The target was NrdI, the class Ib ribonucleoside-diphosphate reductase assembly flavoprotein from Bacillota: MIKRRDENMLVVFYSETGNVATFVEKTGLETFEVVTGDETIDQPFVVVTPTTGDGEAPYELTLFLDEHKDYIRGVAASGDLAWGDSYGAAARVIAEEYDVPVIHVFELEGTDEDVTTFVDAVKAL

The starting binder was a nanobody, numbered sequentially along its chain: DVQLVESGGGSVQAGGSLRLSCAASGKTASIATMGWFRQAPGKEREGVAAGDTILGRTYYADSVKGRFTVSLDNAENTVYLQMNSLKPEDTALYYCAADKMLILGELRADYFDYWGQGTQVTVSS

Co-folded model of the target and the binder:
């Protein structure tokens, strides 16, 4: 018998190099991977995106998000500090486009502290 | 896309109290952090206090801890600064600031994208 949690926020993600996939796996939350952008879901979610070299979100992810605007509740991004000013920029692009907060930005696959911070923020949404 | 309007400034004698308010409008669902900065004549703008809309955490400059309290009303998209035990050194133009990113633990002006016009606080001895 499992007590139903009040709200299990789905973690939608796109992963190019495996960093985001590794991060979301560590959260222990229910995840959904965007691969083509044609996928559909019917529940609220937070999105975790890599940041490209231009500071953009991946094209496939933007296709998916455009079809799911009403479900987006927040965004987090993986970045590389070596990119400097582009670090986490994809999250701000998504936040501005869809009017949602940036709940976390982390480097590469994230640390255990990054996971804890992200999970706390997701549960507070 | 986010507009901030401060109110509540004025003149008060040392030891007195004032309460500042800042209302946000526009794309307010994206606001993750709101706070207060101040600038005295001839000085650089400095962080005073901030809070986040997600985890409900608050942060204070050392110079105001125990005297100032920041609070947020997420339903009204409003941040408040209760200023008690005011000193002449608190005289400054006080600015409301906001950002789409959940900012953890630092009161740096360059972390905030949105700014109000400021409200004057004058503390006379």
């Amino acid at each position: 018998m499992i007590k139903r949690r009040d709200e299990n926020m789905l973690v939608v993600f796109y992963s190019e190099t495996g960093n985001v996939a590794t991060f979301v796996e560590k959260t222990g939350l229910e995840t959904f991977e965007v691969v083509t952008g044609d996928e559909t879901i019917d529940q609220p979610f937070v999105v975790v995106t890599p940041t490209t070299g231009d500071g953009e979100a991946p094209y496939e992810l933007t296709l998916f998000l455009d079809e799911h605007k009403d479900y987006i509740r927040g965004v987090a991004a993986s970045g590389d500090l070596a990119w400097g000013d582009s670090y986490g920029a994809a999250a701000r692009v998504i936040a501005e486009e869809y009017d949602v907060p940036v709940i976390h930005v982390f480097e590469l696959e994230g640390t255990d502290e990054d996971v804890t911070t992200f999970v706390d923020a997701v549960k507070a949404l | 896309d986010v507009q901030l309007v401060e109110s509540g400034g004025g003149s008060v004698q040392a030891g007195g109290s004032l309460r500042l308010s800042c209302a946000a409008s526009g794309k307010t669902a994206s606001i993750a952090t709101m706070g207060w900065f101040r600038q005295a004549p001839g000085k650089e703008r400095e962080g005073v206090a901030a809070g986040d809309t997600i985890l409900g955490r608050t942060y204070y400059a050392d110079s105001v801890k125990g005297r100032f309290t920041v609070s947020l009303d997420n339903a009204e998209n409003t941040v408040y600064l209760q200023m008690n035990s005011l000193k002449p050194e608190d005289t400054a133009l006080y600015y409301c600031a906001a950002d789409k990113m959940l900012i953890l633990g630092e009161l740096r002006a360059d972390y905030f994208d949105y700014w109000g016009q400021g409200t004057q606080v004058t503390v006379s001895s």

The site combined a largely nonpolar loop, target V100 to I103, with helical surfaces on either side, one carrying R92 and E96 and the other D120, A121 and A124. The binder's CDR3 hydrogen-bonded to the loop backbone and formed salt bridges with target R92. CDR1 lay against target D99, and CDR2 against the C-terminal helix. Both chains had an aspartate at position 99.

All structures and binding outcomes described here were computed, not measured.

## Trial 1: L55R/L102R

The swaps L55R in CDR2 and L102R in CDR3 were together predicted to be very harmful. The leucines had rested against target D120 and I103, respectively. The model could not place the variant reliably, so poor tolerance of long, charged side chains here was only an inference.

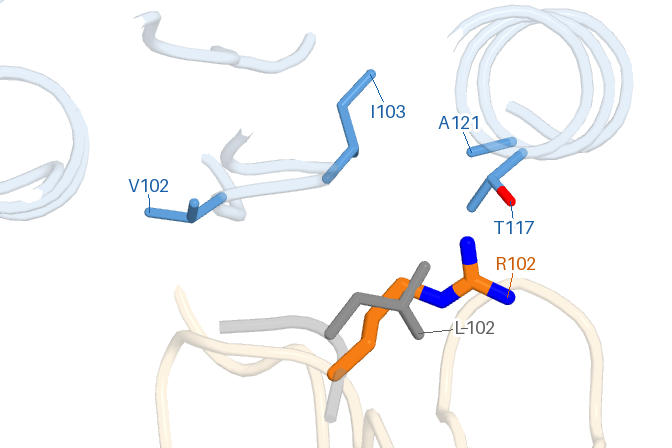
L102R, laid onto the earlier design's pose near target V102 and I103, with the old side chain gray, the new one orange and target residues blue. The close-ups each come from a single predicted structure, whose polar contacts are dashed; only those that persist from model to model count as bonds in the text.

## Trial 2: A29I/S30R

A29I/S30R, in CDR1, gave a far poorer predicted binder. Both original residues had touched target D99, with binder S30 hydrogen-bonding to it. No dependable binding geometry emerged, perhaps because the larger side chains crowded this close approach.

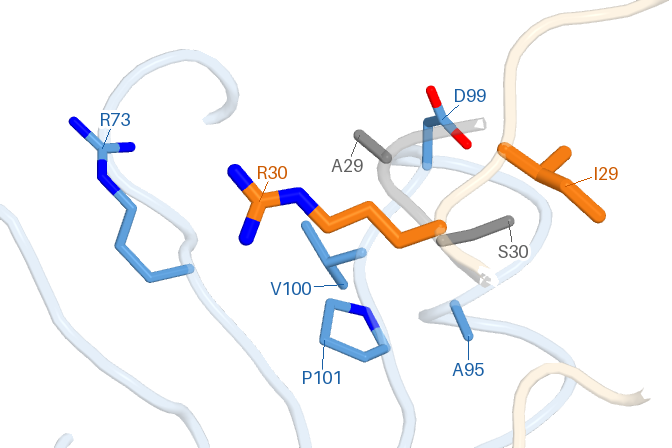
A29I and S30R near target A95, D99, V100 and P101.

## Trial 3: L55R/L102I

L55R/L102I underperformed badly in silico. Binder I102 kept the backbone hydrogen bond with target V102 and the contact with I103. Binder R55 lay against target A121 instead of D120, gaining no salt bridge. Either the unpaired charge or isoleucine's branching could have been responsible.

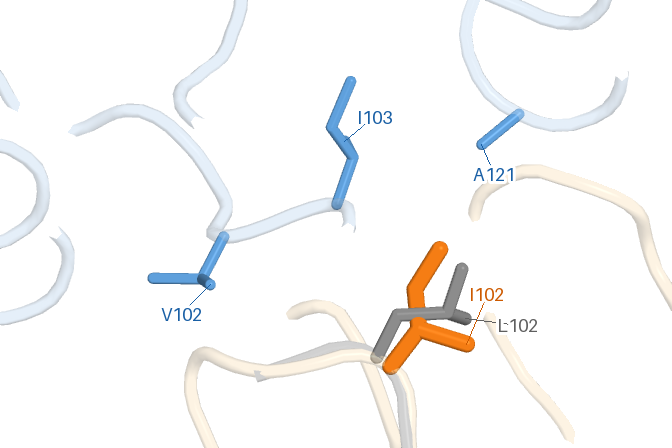
L102I with target V102, I103 and A121.

## Trial 4: L102Y

With L102Y alone, the nanobody was much less likely to bind, by the model. The tyrosine touched target I103 and hydrogen-bonded to H104, and binder I54 also reached target I103. However, position 102 lost its backbone hydrogen bond with target V102, which apparently mattered more than the added contacts.

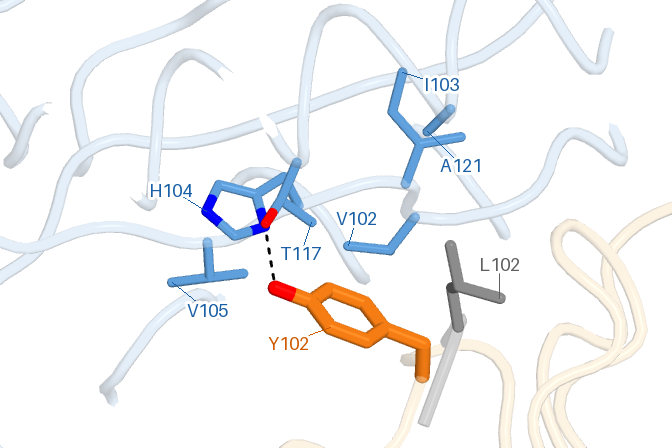
L102Y beside target V102, I103, H104 and V105.

## Trial 5: A29M/L55V

A29M/L55V was predicted to be harmful. Binder M29 stayed against target D99 and added a backbone hydrogen bond, but the shorter V55 only grazed target D120, A121 and A124. Looser packing on that helix may have outweighed the new bond.

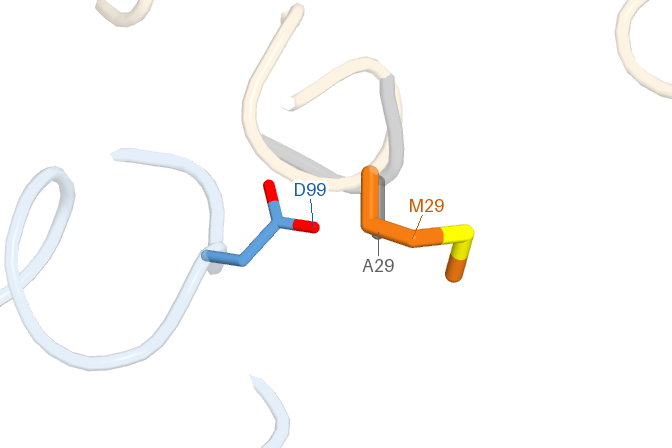
A29M next to target D99.

## Trial 6: D99W/D113N

The CDR3 pair D99W/D113N produced a much poorer predicted binder. Both binder aspartates had formed salt bridges with target R92, and neither replacement held a stable contact. CDR1 also loosened its hold on target D99. Leaving the arginine without an acidic partner was a likely cause.

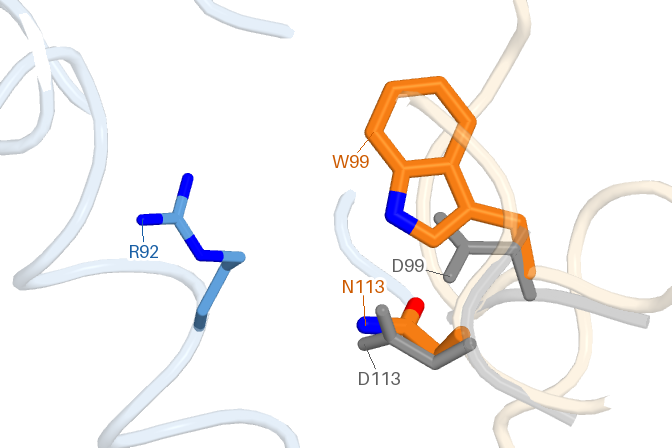
Binder D99W and D113N with target R92.

## Trial 7: T28S

T28S, which removed a methyl group from CDR1, underperformed in silico. Threonine and serine alike only brushed target D99, but neighbouring binder A29 lost its packing there, suggesting an indirect effect on loop shape.

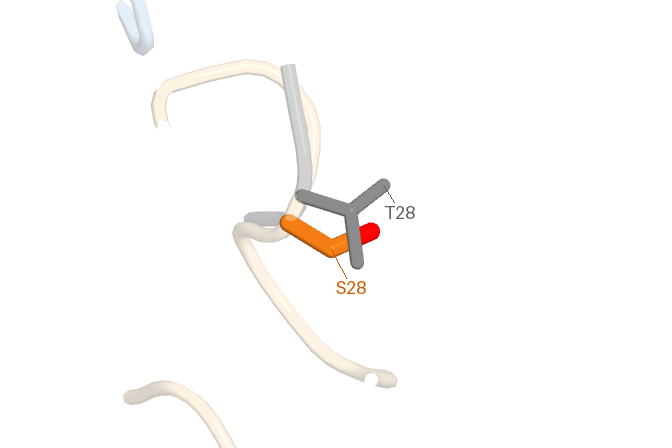
T28S, with no target residue near enough to be drawn.

## Trial 8: S30H/D99Q

By the model, S30H/D99Q made binding far less likely. The swaps replaced the serine that had hydrogen-bonded to target D99 and an acid that had paired with target R92. The variant's placement was too uncertain to interpret new contacts.

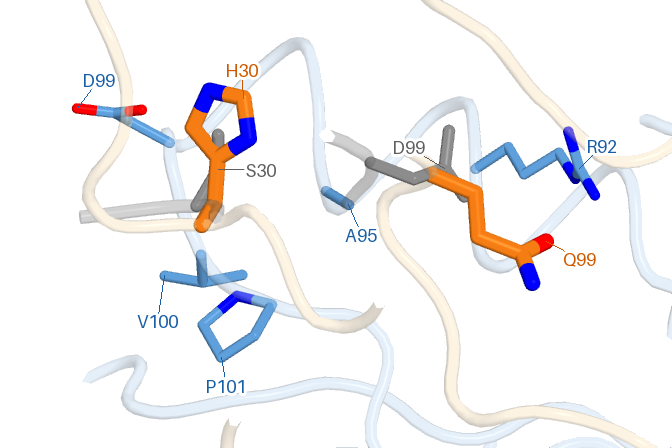
Binder S30H and D99Q near target R92, D99 and V100.

## Trial 9: D99N

On its own, binder D99N was predicted to be very harmful. The salt bridge to target R92 became a hydrogen bond, and a new salt bridge between binder K27 and target E96 did not compensate. Because asparagine nearly matches aspartate in shape, the result pointed to charge as the important property.

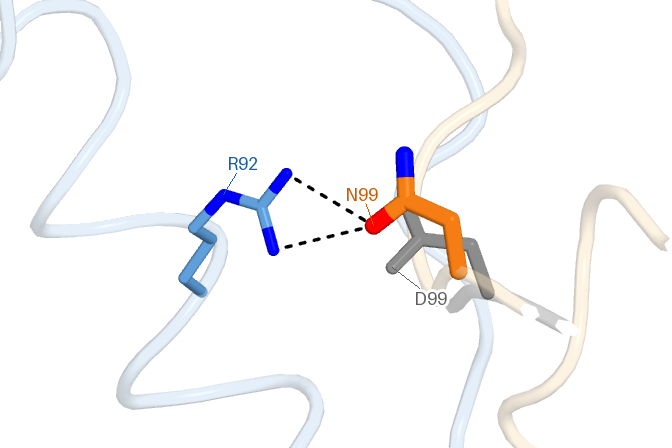
Binder D99N beside target R92.

## Trial 10: S30Q/D99N

S30Q/D99N was a poorer predicted binder than the best design so far, though the drop was smaller than with D99N alone. Binder Q30 kept the backbone hydrogen bond to target D99 but lost serine's side-chain bond. Binder N99 again hydrogen-bonded to target R92, which now lay near the like charge of binder K100. These contacts did not explain the milder loss.

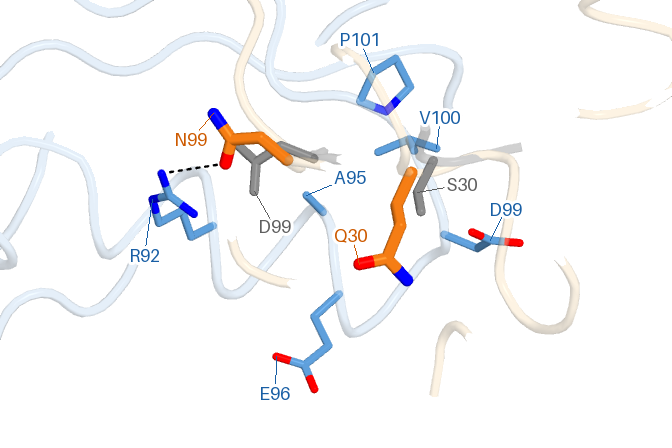
Binder S30Q and D99N among target R92, E96, D99 and V100.

## Trial 11: D99G

Binder D99G underperformed in silico. Glycine made no lasting target contact, and binder K27 lost its hydrogen bond to the backbone of target E96. This again suggested a need for the acid, although it was unclear why glycine cost less than asparagine.

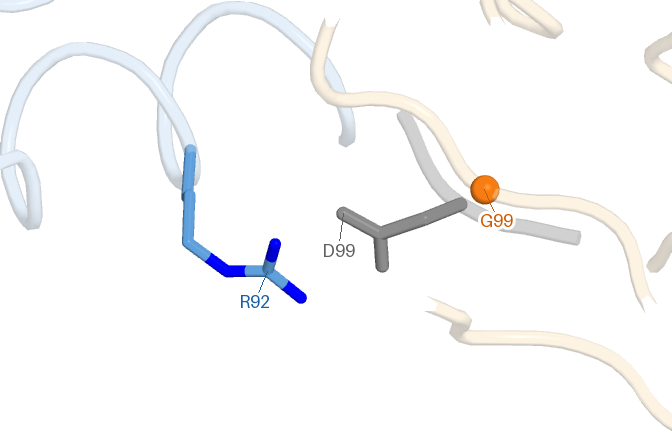
Binder D99G with target R92.

## Trial 12: T28I/L55F

T28I/L55F was predicted to be harmless but brought no gain. Binder F55 spread across target D120, A121 and A124, and binder I54 also reached A124, while I28 stayed at the fringe of the interface. The broader packing may have added little, or been offset by T28I. The pair was not kept.

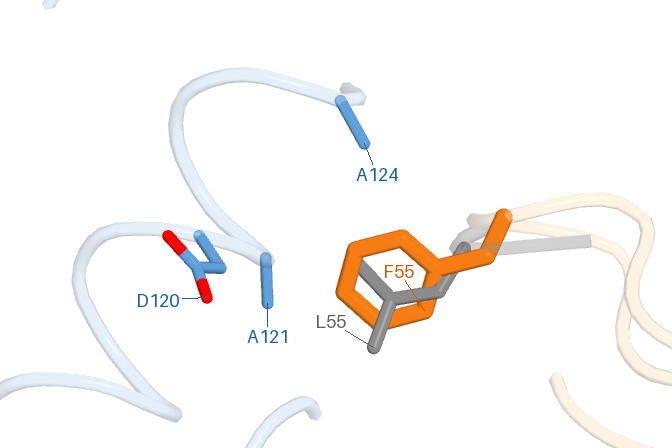
L55F against target D120, A121 and A124.

## Trial 13: A32I/L104V

Combining A32I in CDR1 with L104V in CDR3 left the nanobody much less likely to bind, by the model. Binder I32 and S30 now pressed on target P101, while binder I54 lost both P101 and L125. Position 104 also lost its faint contact with target T117. The larger I32 may have displaced CDR2, but neither swap was tested alone.

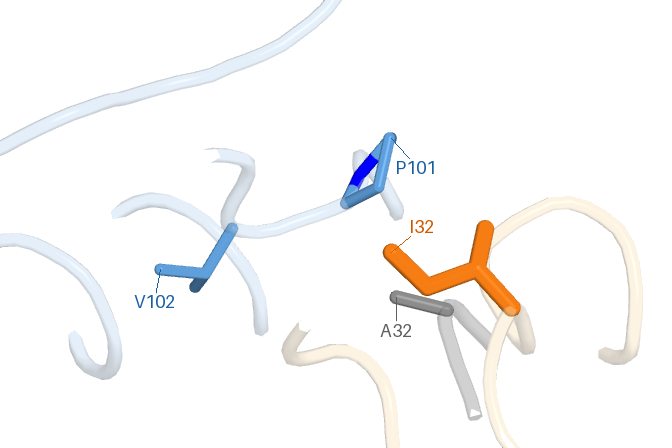
A32I near target P101 and V102.

## Trial 14: S30I

A far poorer predicted binder resulted from S30I. Isoleucine touched target A95 but lost both hydrogen bonds to target D99, from which binder A29 also withdrew. Binder K27 gained a salt bridge to that aspartate, yet the position 30 bonds appeared to matter more.

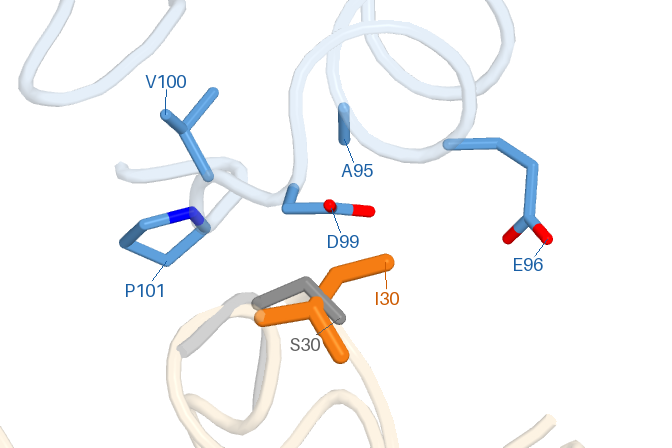
S30I with target A95, D99 and V100.

## Trial 15: M101F

The CDR3 swap M101F was predicted to be harmful. Phenylalanine met the same target residues as methionine, R92, V102 and V105, so the contacts offered no clear explanation. A flexible side chain may simply have fitted better than a rigid ring.

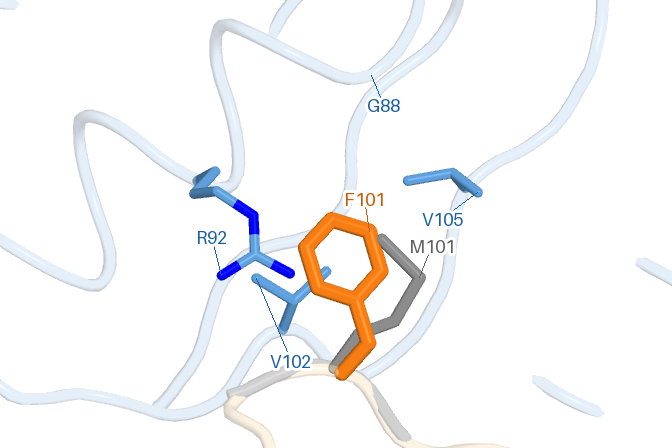
M101F among target G88, R92, V102 and V105.

## Trial 16: K27Q

K27Q, in CDR1, outperformed the starting design in silico and became the best design so far. Like lysine, glutamine hydrogen-bonded to the backbone of target E96 and lay against target D99. Positive charge thus seemed unnecessary even beside these acids, although the unchanged contacts did not explain the gain.

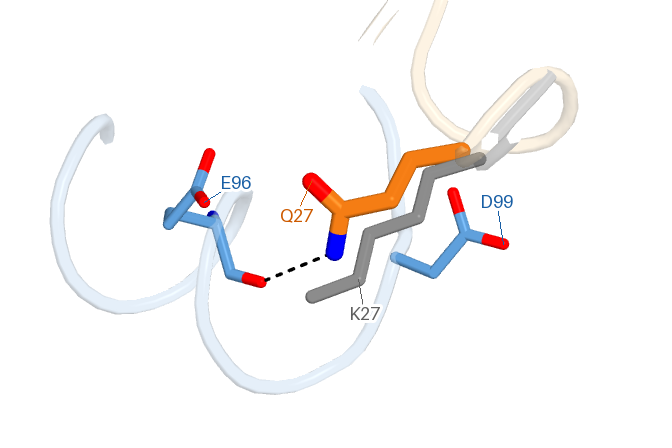
K27Q beside target E96 and D99.

## Trial 17: L55F/D113S

Added to K27Q, L55F/D113S was predicted to be helpful and was kept. Binder F55 extended leucine's contact with target D120 to A121 and A124. Binder S113 only skimmed target R92, and binder K100 lost a salt bridge with target E96, but binder D99 still paired with the arginine. The salt bridge from position 113 therefore seemed dispensable. Neither swap could take sole credit, especially as L55F had brought no gain alongside T28I.

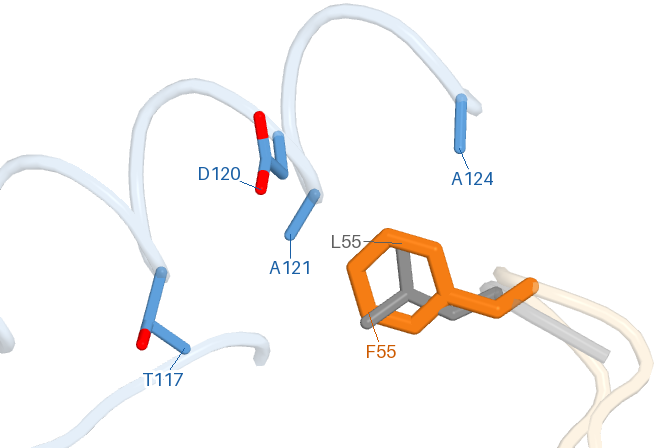
L55F with target T117, D120, A121 and A124.

## The resulting design

The best design overall, a better predicted binder than the start, carried K27Q/L55F/D113S and had a confidently modelled interface: DVQLVESGGGSVQAGGSLRLSCAASGQTASIATMGWFRQAPGKEREGVAAGDTIFGRTYYADSVKGRFTVSLDNAENTVYLQMNSLKPEDTALYYCAADKMLILGELRADYFSYWGQGTQVTVSS

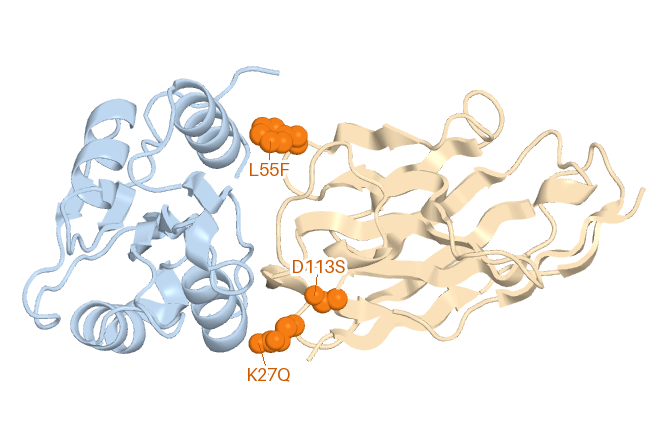
The whole complex, with the target pale blue, the binder pale orange and the side chains changed from the start as orange spheres.

## What the target wants from a binder

The predictions favored an interface built around CDR3. Binder K100 and L102 paired their backbones with target V102, binder D99 supplied an acid for target R92, and M101 packed alongside. Leucine was preferred to tyrosine at binder position 102, and methionine to phenylalanine at 101.

In CDR1, they favored small, hydrogen-bonding S30 against target D99, and neutral, polar glutamine at 27. In CDR2, they favored retaining nonpolar packing from I54 and position 55, where phenylalanine did best when combined with serine at 113.

The changes to avoid, by the model, were neutralizing binder D99, placing a bulky nonpolar residue at 30, trimming T28 to serine and trading the backbone pairing for side-chain contacts. Combinations that put arginine at 55 or enlarged A32 were also strongly disfavored.